Student: The target is a PsbP protein from Sphaerotilaceae, possibly just one domain of it. Its site spans strands, a helix and neighbouring loops, and the binder is a 70-residue minibinder with three helices.

Target sequence: MTPLATLAMAMSLPACTPTMDWRAVRLEPDARLQFPCKPDRHERSVELPGDAAPARVPARMLVCDAGEVTWSATQYTLADPNAATAAAASLQAVLLDNLKARDVQASSPQVPGATPGTAWRATMSGQRPDGSAVQARALFVARGARVYQLVVLARPKADAGWIPAAQEFLDGLRWSV

Starting binder: MTETIEESMERFAEELEERFGEDLKGRPTLEWLLLLEYKRLREEGKSNEEAREIIRKRLRKRIEEERRRQ

This is the structural model for those sequences.
Amino acid sequence: MTPLATLAMAMSLPACTPTMDWRAVRLEPDARLQFPCKPDRHERSVELPGDAAPARVPARMLVCDAGEVTWSATQYTLADPNAATAAAASLQAVLLDNLKARDVQASSPQVPGATPGTAWRATMSGQRPDGSAVQARALFVARGARVYQLVVLARPKADAGWIPAAQEFLDGLRWSV
Amino acid sequence: MTETIEESMERFAEELEERFGEDLKGRPTLEWLLLLEYKRLREEGKSNEEAREIIRKRLRKRIEEERRRQ
Repeated sequence: MTPLATLAMAMSLPACTPTMDWRAVRLEPDARLQFPCKPDRHERSVELPGDAAPARVPARMLVCDAGEVTWSATQYTLADPNAATAAAASLQAVLLDNLKARDVQASSPQVPGATPGTAWRATMSGQRPDGSAVQARALFVARGARVYQLVVLARPKADAGWIPAAQEFLDGLRWSV
Repeated sequence: MTETIEESMERFAEELEERFGEDLKGRPTLEWLLLLEYKRLREEGKSNEEAREIIRKRLRKRIEEERRRQ
């Protein structure tokens, strides 16, 4: 660190580096999240698992890669609250299959603002599509006609600080009052 | 003239839906994971076409594995 870099670096701390630069973000109309890096936003029409018809729904996705950890949040909008509850369960099963998950430990926490009984929180070991190992932590909830899917994927070399950060990320989902 | 990695990823997502939509039905997480792998390959220096072909092969392999398990 040079003296010139030091003066500029008070404002140039690695805030532009995707490691632990927490950002408040929104998923409209009322969800608020915190990400440890600046996420990219994507909107897609996606086909959901299960027998709900029509199965294509709007999805809004926030994703950032911070070195060895990928942080994501996806909002799916369904036709009604019952469809959202059913879709949340189906999406949980698909996540486990997609990651070839092992050592799954799951719970049903209370999440303020979520539809009662719809929260699913889990840790697991798995594989990315390229076959490489990951550790994953996930939260699913339904609220109204929407499903929220938060997933953290950590590579084996990830600094252990990702674990408390994942807790903060998954615990940070809130809705405006 | 020059396309960002994110712009190329969005166009690749359209290709995956067009060509593999039947096999991606009900699998939005798989599609998403494949797009993240594409992005990482590009950031590692693979060209657009090299990265896309690697991802297509991974998807075809996964589809074949699913058919054998069914």

Tutor: Every structure and binding effect here comes from computation, not laboratory measurement.

Student: The first candidate is E6Q. Binder E6, in helix 1, sits near the target's similarly charged D40. Is it a predicted improvement or regression?

Tutor: Neither; it performs on par. Q6 only brushes target D40 and H42, so removing the repulsion seems insufficient.

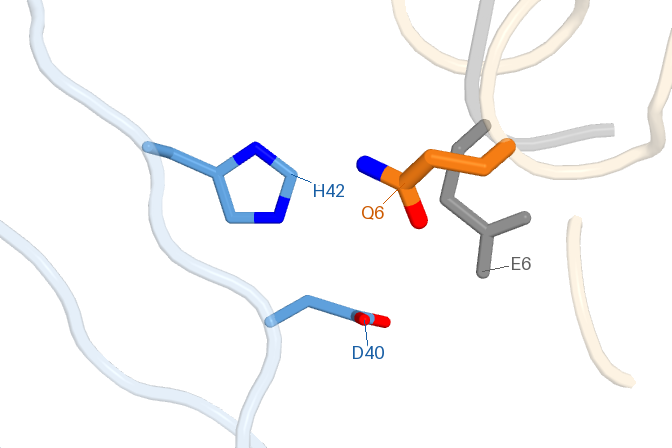
E6Q near target D40 and H42, with the old side chain gray, the new one orange and target residues blue. The close-ups each come from a single predicted structure, whose polar contacts are dashed; the text counts only contacts that most of the models share.

Student: Binder T29, in helix 2, rests on target N98 and hydrogen-bonds to Q149, while R69, in helix 3, forms a salt bridge with D97. Is T29S+R69L bad news for predicted binding?

Tutor: No, it's neutral news. S29 keeps the Q149 bond and L69 has no lasting contact, suggesting that threonine's methyl and that salt bridge are dispensable.

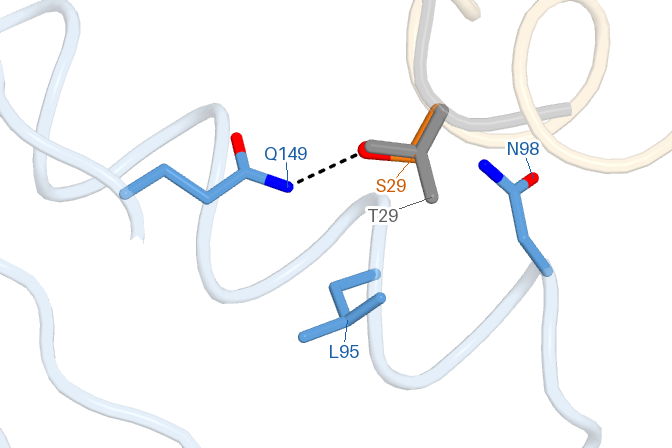
T29S with target L95, N98 and Q149.

Student: The binder's loop residue G26 shares a backbone hydrogen bond with target E47. Its E37, in helix 2, lies against P129 and D130, bonding to the latter's backbone despite their like charges. Does G26A+E37F help, hurt or stay neutral?

Tutor: It hurts predicted binding, leaving no reliable placement. Alanine may restrict the loop, or phenylalanine may miss glutamate's hydrogen bond; the effects can't be separated.

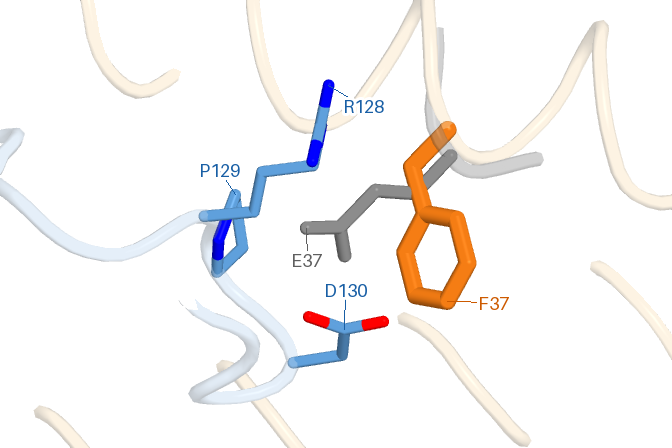
E37F with target R128, P129 and D130.

Student: Binder E17, in helix 1, forms salt bridges with target R44 and R56. Does E17D undermine the running best?

Tutor: No, it keeps pace in the prediction. The shorter acid holds only R44, so reaching R56 appears optional.

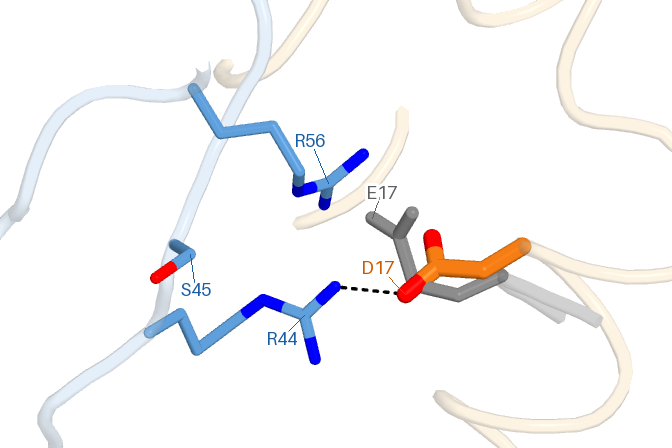
E17D with target R44, S45 and R56.

Student: Binder E6 neighbours target D40, and L33, in helix 2, leans on P129. What does E6Y+L33S do to predicted affinity?

Tutor: It leaves it about the same. Y6 lies against target D40 and H42 and hydrogen-bonds to D40. S33 still meets P129 and bonds to N98. Binder E37 and R69 lose their bonds to D130 and D97, so gains and losses may cancel.

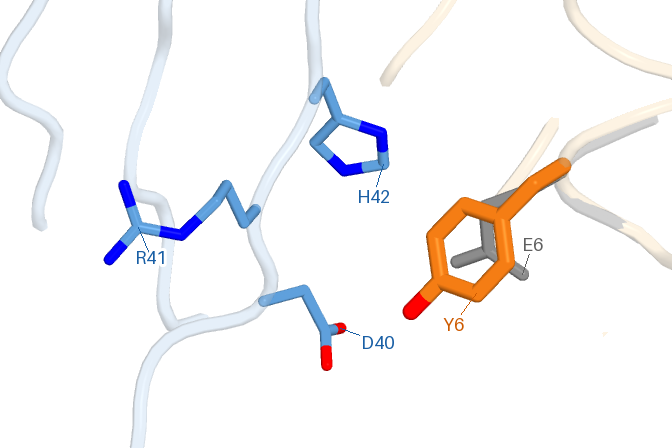
E6Y with target D40, R41 and H42, the old binder overlaid on the new pose.

Student: Binder L30, in helix 2, grazes target N98 and P129. Does L30F gain or lose affinity?

Tutor: Neither; predicted affinity is conserved. The larger ring settles against both. Binder E37, however, trades its P129 contact and D130 bond for a salt bridge with R155, perhaps offsetting any benefit.

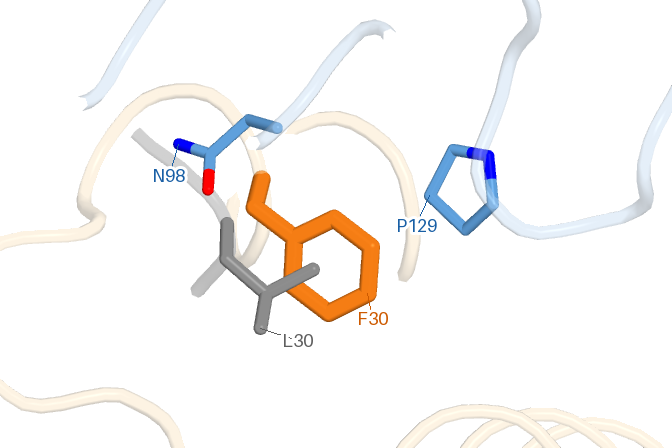
L30F with target N98 and P129.

Student: L33A changes the binder leucine resting on target P129. Improvement or regression?

Tutor: A predicted regression, with no dependable pose. Serine was tolerated here alongside E6Y, so size alone is an unlikely explanation. Alanine may lack both leucine's nonpolar reach and serine's compensating hydrogen bond.

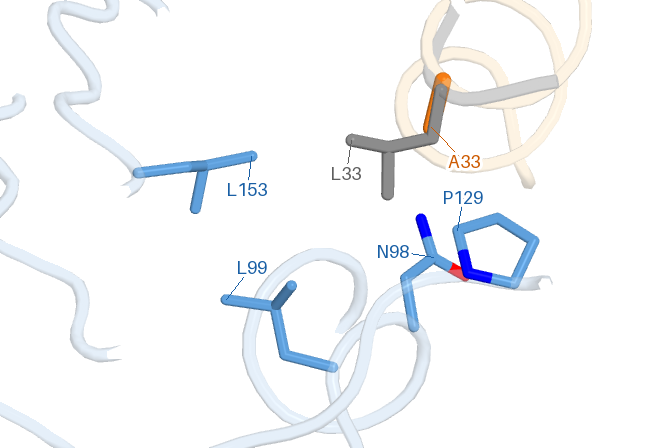
L33A with target N98, L99, P129 and L153.

Student: Binder R69 pairs with target D97. Is R69K bad news?

Tutor: No, predicted binding holds steady. Lysine keeps the salt bridge, though the earlier leucine suggests this position is permissive anyway.

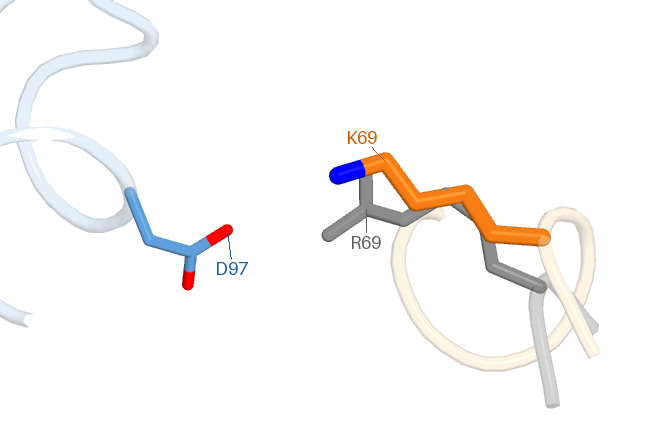
R69K with target D97.

Student: Binder L34, in helix 2, also sits against target P129. How would you rate L34K?

Tutor: It hurts predicted binding badly, and the binder's placement becomes uncertain. Covering a proline ring suits a nonpolar side chain, and burying a charge there is probably costly.

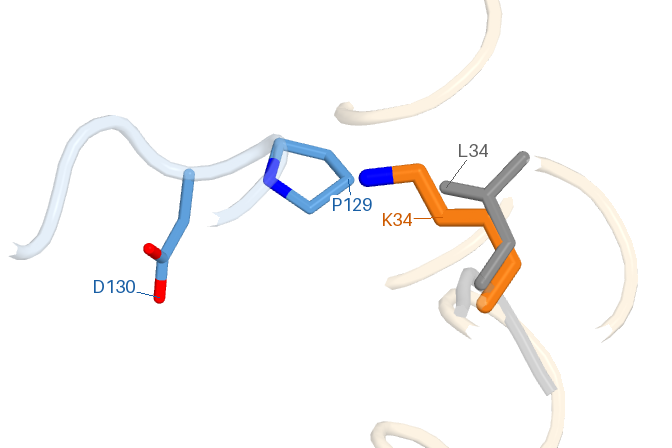
L34K with target P129 and D130.

Student: E6T replaces the binder glutamate near target D40. Does it undermine what already works?

Tutor: No, it is predicted to keep pace. T6 rests against target H42, but that contact apparently adds little.

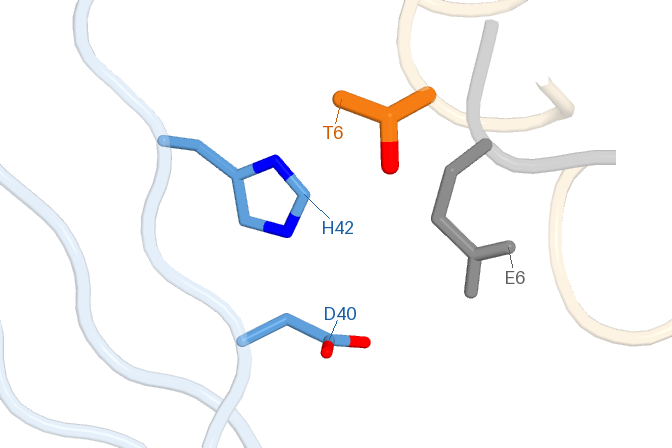
E6T with target D40 and H42.

Student: Binder R27, in the loop before helix 2, forms a salt bridge with target D97. What does R27Q do to affinity?

Tutor: It raises predicted affinity greatly and becomes the running best. Q27 hydrogen-bonds to target N98, and the backbone of binder L30 now does too. The shorter, neutral amide may seat the start of helix 2 more snugly, outweighing the lost salt bridge.

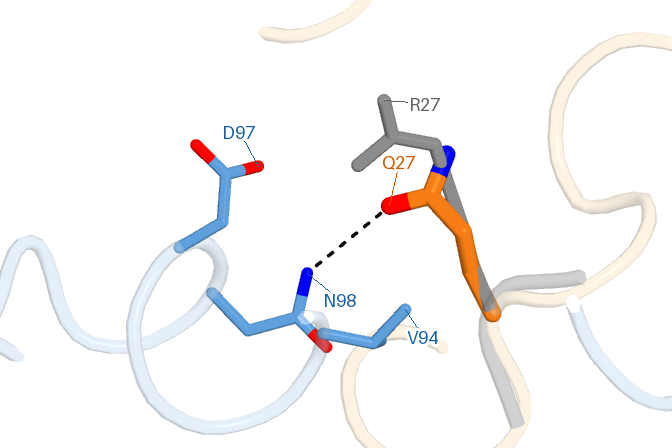
R27Q with target V94, D97 and N98.

Student: Binder A13, in helix 1, just reaches target R44, while W32, in helix 2, covers H42, M61 and V63. Does A13G+W32K gain or lose against the new running best?

Tutor: It loses heavily in predicted affinity, with no trustworthy pose. Lysine is probably a poor substitute for a broad ring on that largely nonpolar patch, but glycine may also loosen helix 1.

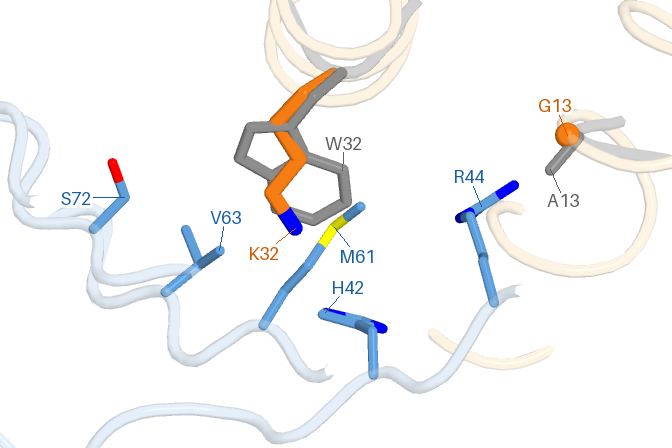
W32K and A13G with target H42, R44, M61, V63 and S72.

Student: Binder G26 bonds to target E47's backbone, and E37 to D130's while touching P129. Is G26F+E37I an improvement or a regression?

Tutor: A large predicted regression. Neither new residue keeps a steady contact. Binder Q27 shifts toward target L91 and V94, and both it and L30 lose their N98 bonds. The loop seems displaced, though either mutation could be responsible.

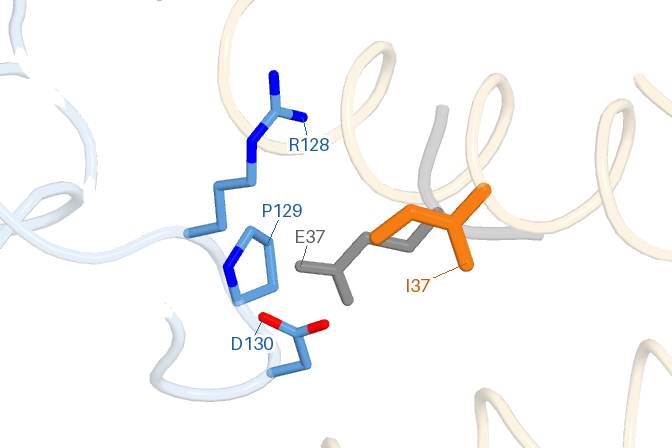
E37I with target R128, P129 and D130.

Student: E6K puts a positive charge where binder E6 faces target D40. Is that bad news?

Tutor: No, good news: predicted binding rises, and this becomes the running best. K6 lies along target H42 and hydrogen-bonds to R41's backbone, although binder R62 loses its bond to D97's backbone. Glutamine, threonine and the paired tyrosine brought no gain, so the R41 bond or a positive charge near D40 likely matters.

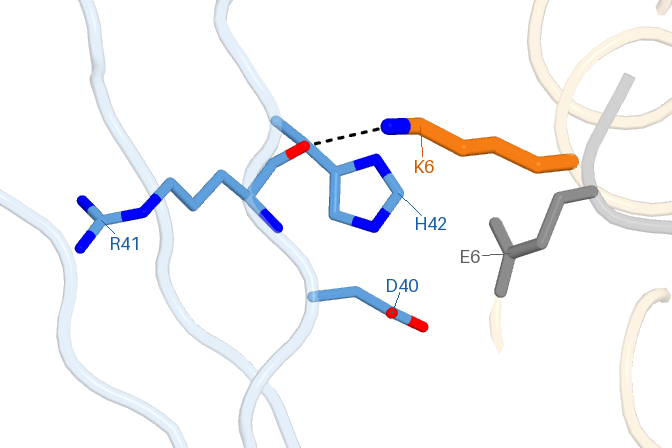
E6K with target D40, R41 and H42.

Student: Binder E14, in helix 1, has no lasting target contact. Its R40, in helix 2, bonds to target G67's backbone but presses against the positive R155. Does E14D+R40H help or hurt?

Tutor: It helps predicted binding and is carried forward. D14 forms a salt bridge with target R44, and H40 rests against D65 and hydrogen-bonds to it. Binder M9, A13 and K39 also engage H42, R44 and D65, respectively. New pairing and relief from R155 could both contribute, so neither mutation gets sole credit.

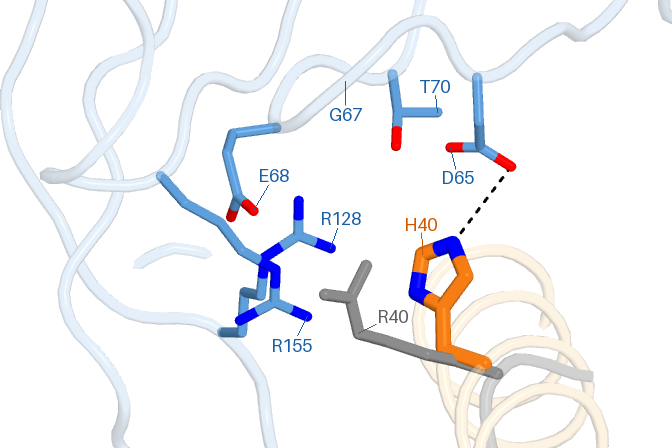
R40H with target D65, G67, E68, T70, R128 and R155.

Student: Which design is best overall?

Tutor: The one carrying E6K+E14D+R27Q+R40H. It is predicted to bind far better than the start, with a confidently modelled interface.

Final binder: MTETIKESMERFADELEERFGEDLKGQPTLEWLLLLEYKHLREEGKSNEEAREIIRKRLRKRIEEERRRQ

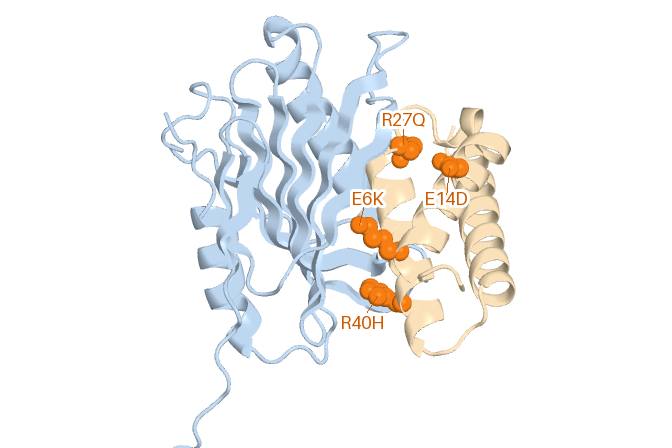
The final complex, with the target pale blue, the binder pale orange and the changed side chains as orange spheres.

Student: So what does this target want from a binder?

Tutor: The predictions favor a nonpolar core on helix 2, with binder W32 over target H42, M61 and V63, and L33 and L34 against P129. Around it, they favor a neutral amide at binder 27 for target N98, a hydroxyl at 29 for Q149, and lysine at 6 for R41's backbone. Acids at binder 14 and 17 suit target R44, and histidine at 40 suits D65, though 14 and 40 were only changed together. Binder 30 and 69 look more forgiving.

They disfavor alanine at binder 33, lysine at 34, lysine at 32 combined with glycine at 13, and replacing G26 and E37 together with nonpolar residues.